# Designing a minibinder against a Flavobacteriales ATPase

The site on this Flavobacteriales ATPase posed a familiar chemical problem: its mostly helical surface mixed oily side chains with charged ones. Covering nonpolar surface is generally favorable, but stripping water from a charge is costly unless a partner replaces it.

Target sequence: MCESNLKIAFTGPESSGKTTLANWVAESLGLKLSPEYAREYLQIHETYTQETLDIMAQVQFDRNNSAHVCDTEMLVFAVWSMEKYGNVSPFIQHLLFNQTIQHYFLCSPDIPWEYDPLRENPHDREQLFEKYHVLLEKYQFNYTILKGSLHERKSLLSARIGELKNG

Starting minibinder, 77 residues: QKYYEDLSPEERAERRLDLITEFYENGELEAAEAAVKRFSKDSELYKEFLKQREEAKDPKEKEAVEAAIKLLEELNQ

Predicted complex (target, then binder):
Amino acid sequence: MCESNLKIAFTGPESSGKTTLANWVAESLGLKLSPEYAREYLQIHETYTQETLDIMAQVQFDRNNSAHVCDTEMLVFAVWSMEKYGNVSPFIQHLLFNQTIQHYFLCSPDIPWEYDPLRENPHDREQLFEKYHVLLEKYQFNYTILKGSLHERKSLLSARIGELKNG
Amino acid sequence: QKYYEDLSPEERAERRLDLITEFYENGELEAAEAAVKRFSKDSELYKEFLKQREEAKDPKEKEAVEAAIKLLEELNQ
């Protein structure tokens, strides 16, 4: 056991508090954070293709290799690819089953502490949340659902990480 | 626009070269390297980069092309 072996990831639909919680735990515990690359890509590029989505996934995968806290990972790209293109490339599938995430924190989209001015998302965030949940169950990944208030999520997150460090 | 799988091998290589070069020129090094890794087995791409190394006039483009070639060669050793 030691912190050098810990690798956790935050996953789930957009505007579900993933980045807030990832930043908080990384800062609180002094852990290396892997920031979400897709946010940076889309600030520079207004459009994307399935090919550049695969490239974004590779960047995120590489960032995650040297980090303890991952502000997202390959499930997000799998769900994104399915929603946008109706399929998941063999490339993203390969990355998904080769990422070394010890524990996934699935963030619920009901986040009353953050206002989302973009109410009109292309997809229902609750429906997207369920797609992530189904995949985590299907693939038997270790996960915890973070829901409730920010304080409740932080408390559960801290408790679960303490268990991972001791196990 | 043509779908990716409808392109000839030469058309694919040219598009990939343009994409990779753009990433390098923009300073998007993570995207550039990820693209090179993803396309590392495309022998037409490597040939196209070697041709571009000889033809490029712009210093920024030349630097991008040299970086791509170096990484392609490292990945295919």

All structures and binding outcomes here were computed rather than measured. Every edit was made to the binder, using the best design so far, called the template.

## Alanine 34 to arginine

As far as predicted binding went, alanine 34 to arginine, in helix 2, was detrimental. Neither this design nor the start docked reliably, so contacts offered no explanation.

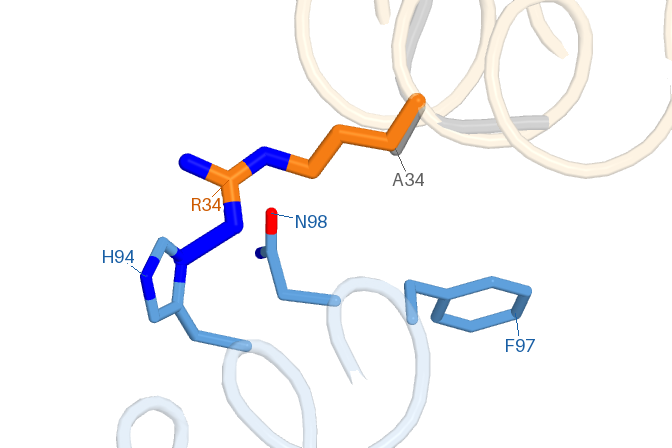
Alanine 34 to arginine near target His94, Phe97 and Asn98, with the old binder overlaid on the new pose (old side chain gray, new orange, target blue). Dashes in these pictures mark polar contacts in a single prediction; only those that persist from model to model count as bonds in the text.

## Phenylalanine 23 to leucine, alanine 34 to isoleucine

As I read the prediction, phenylalanine 23 to leucine, in helix 1, with alanine 34 to isoleucine was a loss for binding. Placement remained uncertain, as did the cause.

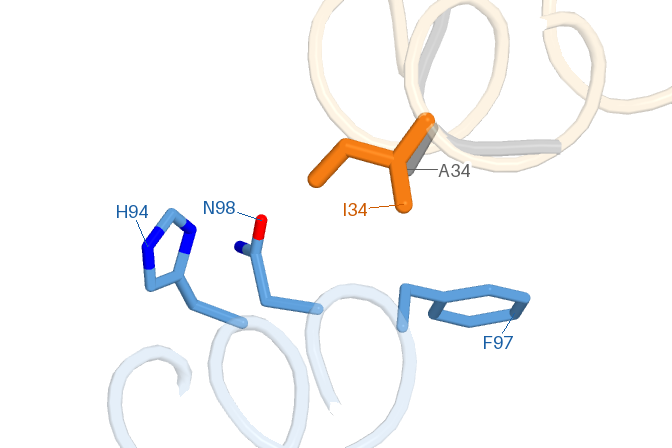
Alanine 34 to isoleucine near target His94, Phe97 and Asn98, with the old binder overlaid on the new pose.

## Alanine 34 to phenylalanine

In the alanine 34 to phenylalanine design, predicted recognition was poorer. Adding an aromatic ring produced no trustworthy interface to interpret.

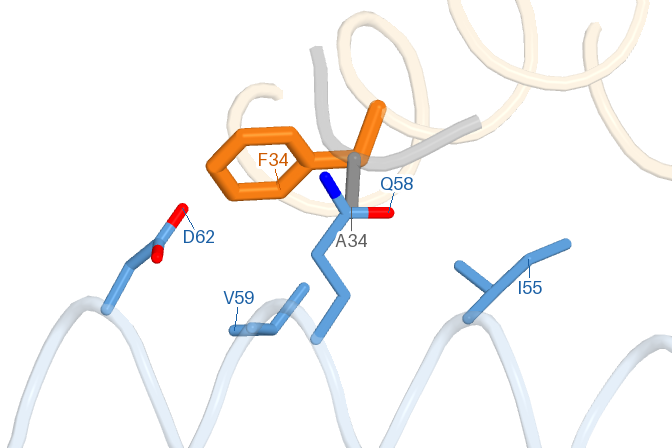
Alanine 34 to phenylalanine beside target Ile55, Gln58, Val59 and Asp62.

## Glutamate 28 to tyrosine, alanine 35 to valine

Binding was modelled for glutamate 28 to tyrosine, in a loop, with alanine 35 to valine, in helix 2, and the pair hurt it. Docking stayed unresolved, and the start remained the template.

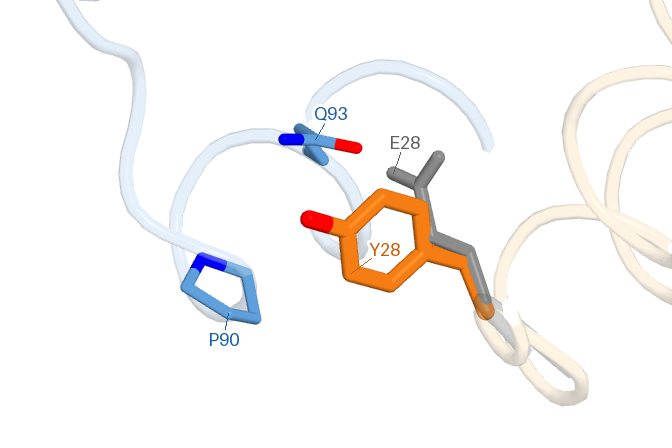
Glutamate 28 to tyrosine near target Pro90 and Gln93, with the old binder overlaid on the new pose.

## Glutamate 33 to glycine, phenylalanine 49 to leucine

Glutamate 33 to glycine, in helix 2, with phenylalanine 49 to leucine, in helix 3, was a predicted improvement and became the template. The binder now took a defined position, presenting helices 1 and 2 and their connecting loop.

Neither new residue touched the target consistently. The benefit may have been indirect, through less negative charge or altered helix packing, and neither edit could be credited alone.

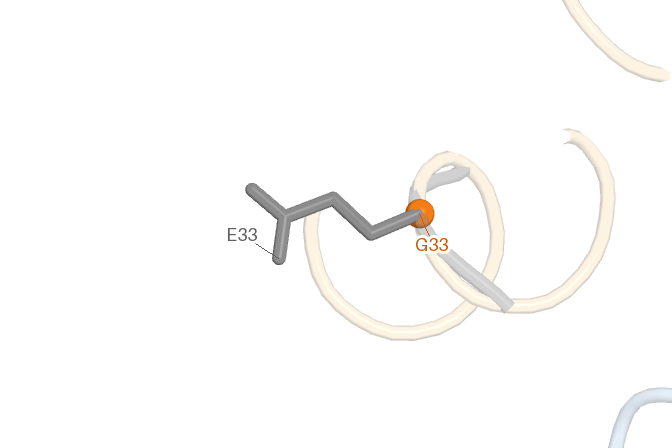
Glutamate 33 to glycine, with no target residue near enough to draw.

## Leucine 19 to isoleucine, glutamate 30 to phenylalanine

For predicted binding, leucine 19 to isoleucine with glutamate 30 to phenylalanine was strongly detrimental. In the template, Leu19 of helix 1 rested on target Thr52. Glu30 of helix 2, although near target Glu40, lay against target Val59 and formed a salt bridge with target Arg63. Reliable docking disappeared, perhaps partly because phenylalanine could not replace that bridge.

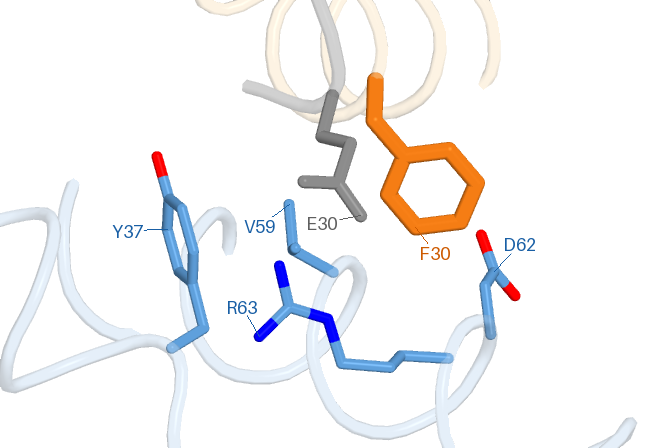
Glutamate 30 to phenylalanine beside target Tyr37, Val59, Asp62 and Arg63.

## Alanine 34 to leucine, arginine 38 to alanine

To my eye, alanine 34 to leucine with arginine 38 to alanine was a large loss for predicted binding. Ala34 had sat against target Gln58, while Arg38, a turn further along, paired with target Glu51 and Asp54 and touched target Phe91. Crowding or lost charge pairing could explain why the binder no longer settled.

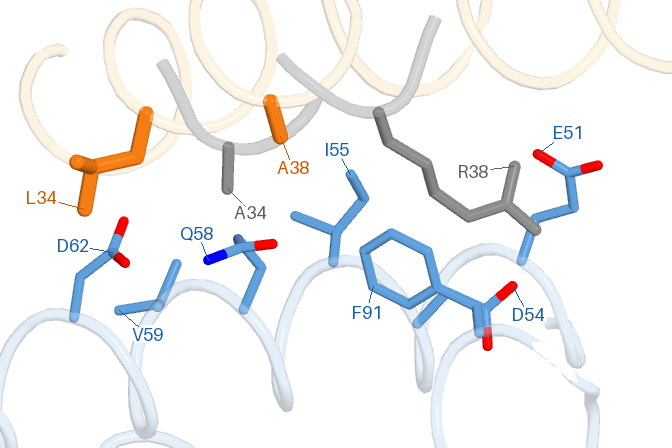
Alanine 34 to leucine and arginine 38 to alanine beside target Glu51, Asp54, Gln58 and Phe91.

## Glutamate 28 to histidine, phenylalanine 39 to arginine

With glutamate 28 to histidine and phenylalanine 39 to arginine, modelled recognition was much poorer. Glu28 had leaned on target Ile44 and His45, hydrogen bonding to the latter. Phe39 of helix 2 had covered target Glu51 and Ile55. Placement became unreliable, possibly because arginine suited the nonpolar isoleucine poorly.

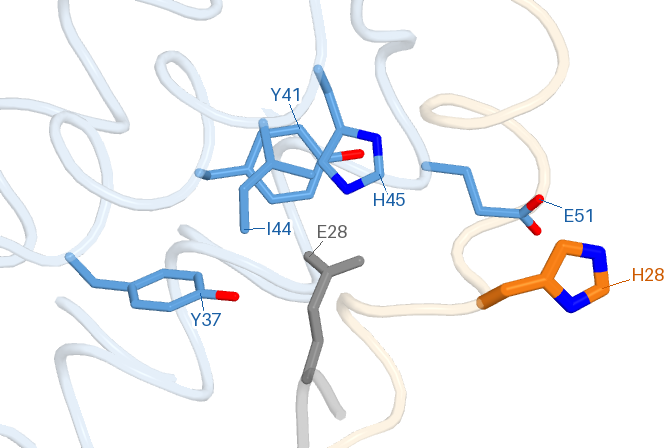
Glutamate 28 to histidine, overlaid on the template's pose, near target Tyr41, Ile44 and His45.

## Phenylalanine 23 to isoleucine

Binding was computed for phenylalanine 23 to isoleucine, which hurt it greatly. The ring had nestled against target Tyr41 and Ile55, and this edit alone erased the defined pose. Isoleucine is also hydrophobic, so the ring's reach and flat shape probably mattered.

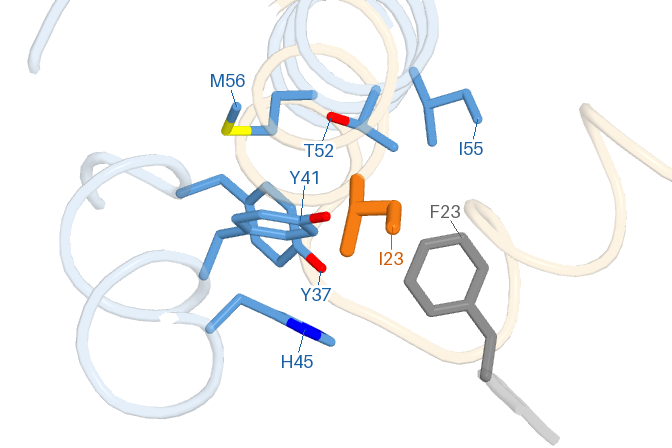
Phenylalanine 23 to isoleucine, overlaid on the template's pose, near target Tyr41, His45 and Ile55.

## Phenylalanine 23 to valine, phenylalanine 39 to methionine

Phenylalanine 23 to valine with phenylalanine 39 to methionine was a severe predicted impairment. Both rings had met target Ile55, and no dependable pose survived their removal. Aliphatic chains apparently could not supply the same packing.

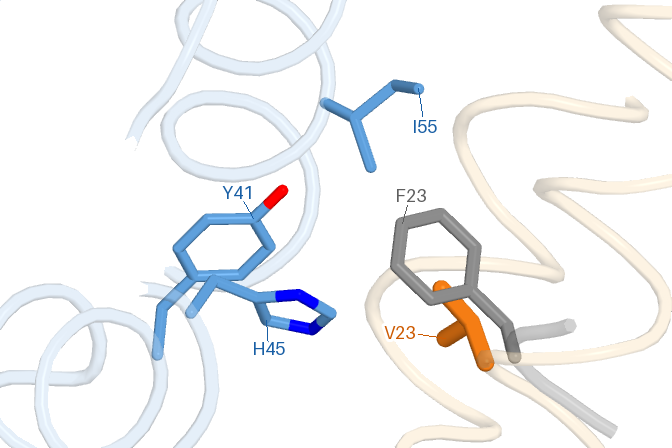
Phenylalanine 23 to valine, overlaid on the template's pose, near target Tyr41, His45 and Ile55.

## Tyrosine 4 to glutamate, serine 40 to glycine

As far as predicted binding went, tyrosine 4 to glutamate with serine 40 to glycine was highly beneficial, and both entered the template. Loop residue Tyr4 had touched and hydrogen bonded to target Glu51, whereas Glu4 made no lasting contact. Position 40, in helix 2, made none before or after.

Elsewhere, binder Lys37 gained packing against target Gln58, and binder Arg38 lost its bridge to target Glu51. Helix 2 may have shifted, but these contacts did not explain so large a gain.

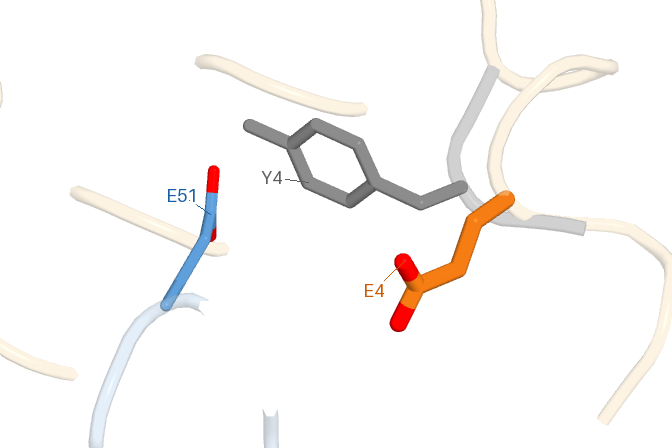
Tyrosine 4 to glutamate beside target Glu51.

## Glutamate 30 to proline, alanine 34 to glutamate

I read glutamate 30 to proline with alanine 34 to glutamate as a major loss for computed binding. Glu30 had paired with target Arg63, and Ala34 had fitted against target Ile55 and Gln58. Docking became uncertain. Proline could not form the bridge, and glutamate may have forced bulk and charge into a tight space.

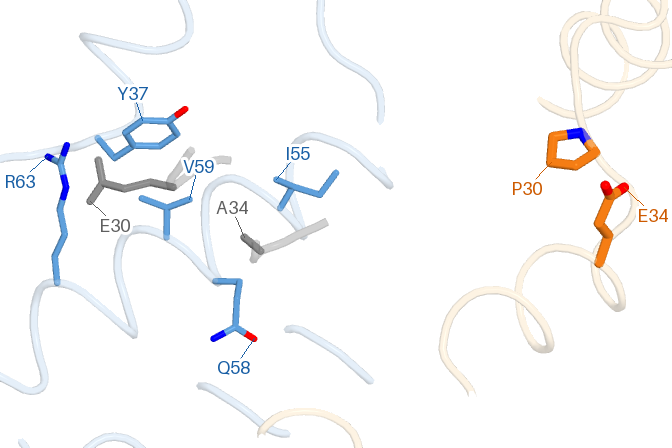
Glutamate 30 to proline and alanine 34 to glutamate, overlaid on the template's pose, near target Ile55, Gln58 and Arg63.

## Phenylalanine 23 to leucine, arginine 38 to glutamate

With phenylalanine 23 to leucine and arginine 38 to glutamate, predicted recognition was far poorer. Phe23 had contacted target Tyr41, His45 and Ile55, and Arg38 had bridged to target Asp54. No convincing pose remained, plausibly because the ring was gone and charge attraction had become repulsion.

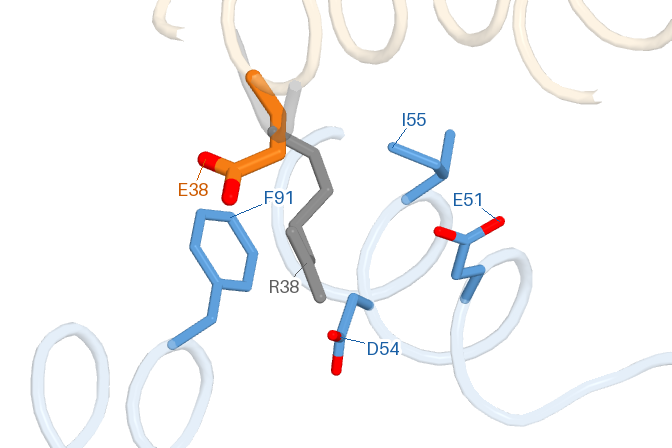
Arginine 38 to glutamate beside target Glu51, Asp54, Ile55 and Phe91.

## Glutamate 28 to lysine, phenylalanine 39 to tyrosine

Binding was modelled for glutamate 28 to lysine with phenylalanine 39 to tyrosine, which hurt it badly. The binder lost its clear placement. Lysine may have disrupted the hydrogen bond to target His45, or the added hydroxyl may have disturbed packing against target Glu51 and Ile55.

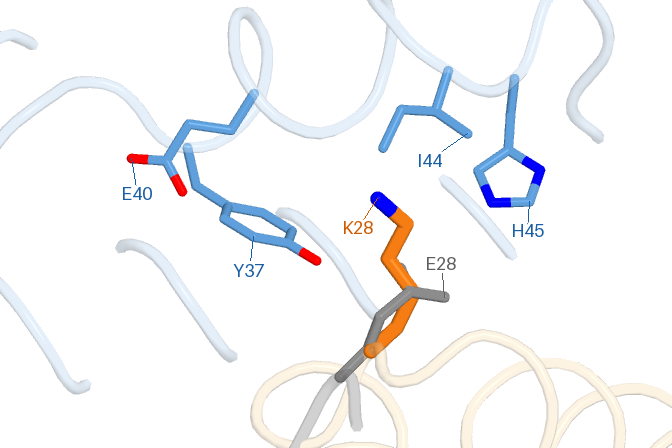
Glutamate 28 to lysine beside target Tyr37, Glu40, Ile44 and His45.

## Glutamate 28 to methionine, alanine 31 to glycine

Glutamate 28 to methionine with alanine 31 to glycine was a large predicted impairment. Met28 kept target Ile44 but traded target His45 for Tyr37 and Tyr41. In helix 2, Ala31 had grazed target Tyr37, Ile55 and Val59, whereas the Gly31 backbone hydrogen bonded to that tyrosine.

Binder Asn26 reached target Ile44, but binder Leu19 left target Thr52, and binder Lys37 lost target Gln58 and a salt bridge to target Asp62. The new contacts apparently did not repay those lost.

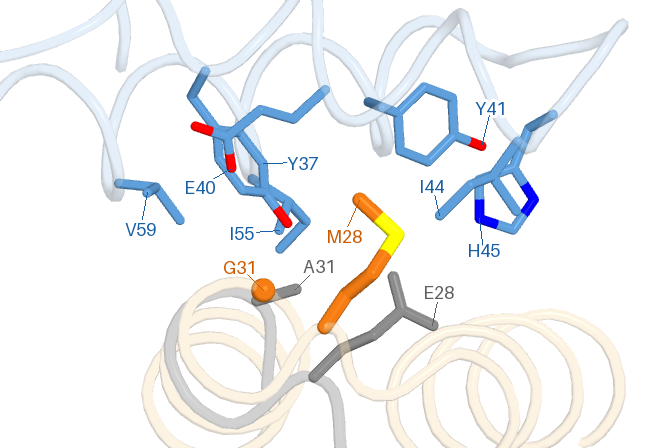
Glutamate 28 to methionine and alanine 31 to glycine beside target Tyr37, Tyr41, Ile44 and His45.

## Arginine 16 to histidine

For predicted binding, arginine 16 to histidine, in helix 1, was beneficial and joined the template. A salt bridge with target Glu51 became a hydrogen bond. The shorter side chain may have engaged that carboxylate while sacrificing less flexibility.

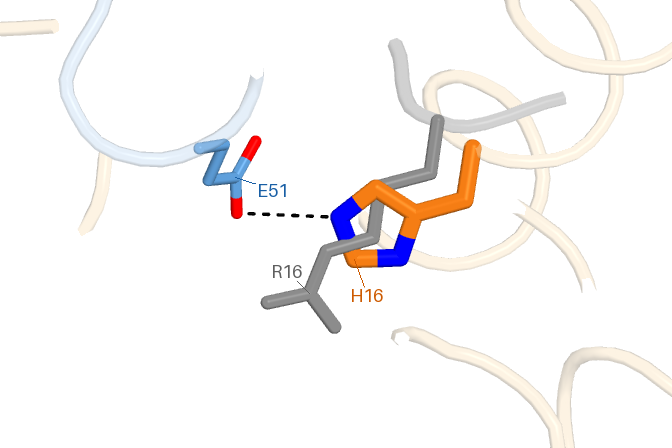
Arginine 16 to histidine beside target Glu51.

## Glutamate 28 to aspartate, arginine 38 to leucine

As I saw it, glutamate 28 to aspartate with arginine 38 to leucine was a loss for predicted binding. Asp28 kept the hydrogen bond to target His45 and left target Ile44, instead touching and hydrogen bonding to target Tyr37. Leu38 still met target Asp54 and Phe91, without the salt bridge. Binder Phe23 gained target His45, while binder Ala34 lost target Ile55. The missing bridge was a plausible cause, though the edits were not separated.

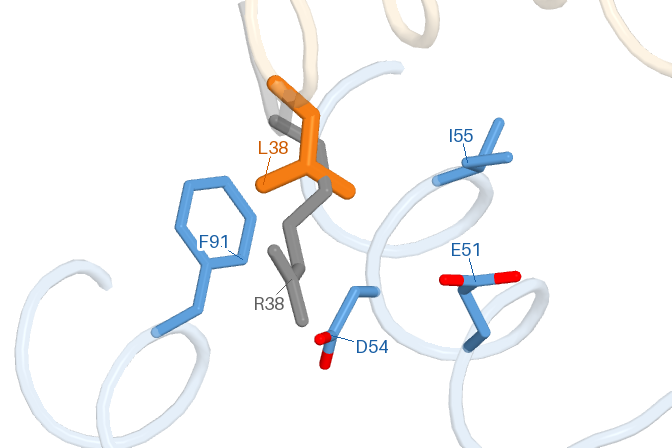
Arginine 38 to leucine beside target Glu51, Asp54, Ile55 and Phe91.

## What the target wanted from a binder

The best design combined glutamate 33 to glycine, phenylalanine 49 to leucine, tyrosine 4 to glutamate, serine 40 to glycine and arginine 16 to histidine. Its interface was confidently modelled, and its predicted binding far surpassed the start's.

Final sequence: QKYEEDLSPEERAERHLDLITEFYENGELEAAGAAVKRFGKDSELYKELLKQREEAKDPKEKEAVEAAIKLLEELNQ

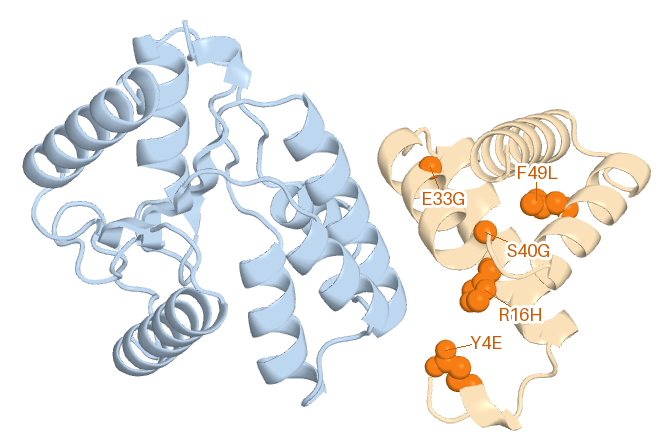
The final complex, with the target pale blue, the binder pale orange and side chains that differ from the start as orange spheres.

The predictions favored a nonpolar center around target Ile55, covered by the binder's aromatic Phe23 and Phe39 and small Ala34 and Ala35, with binder Leu19 on target Thr52. Around it they favored complementary polar partners: binder Arg15 and His16 for target Glu51, Glu28 for target His45, Glu30 for target Arg63, Lys37 for target Asp62, and Arg38 for target Asp54. Like charges were tolerated between binder Glu4 and target Glu51, and between binder Glu30 and target Glu40.

On the binder, the predictions disfavored aliphatic replacements at 23, larger side chains at 34, and the substitutions tried at 28, 30, 38 and 39. Those last four changed only in paired edits, and position 34 changed alone only before a pose emerged, so the clearest lesson was to keep the ring at 23.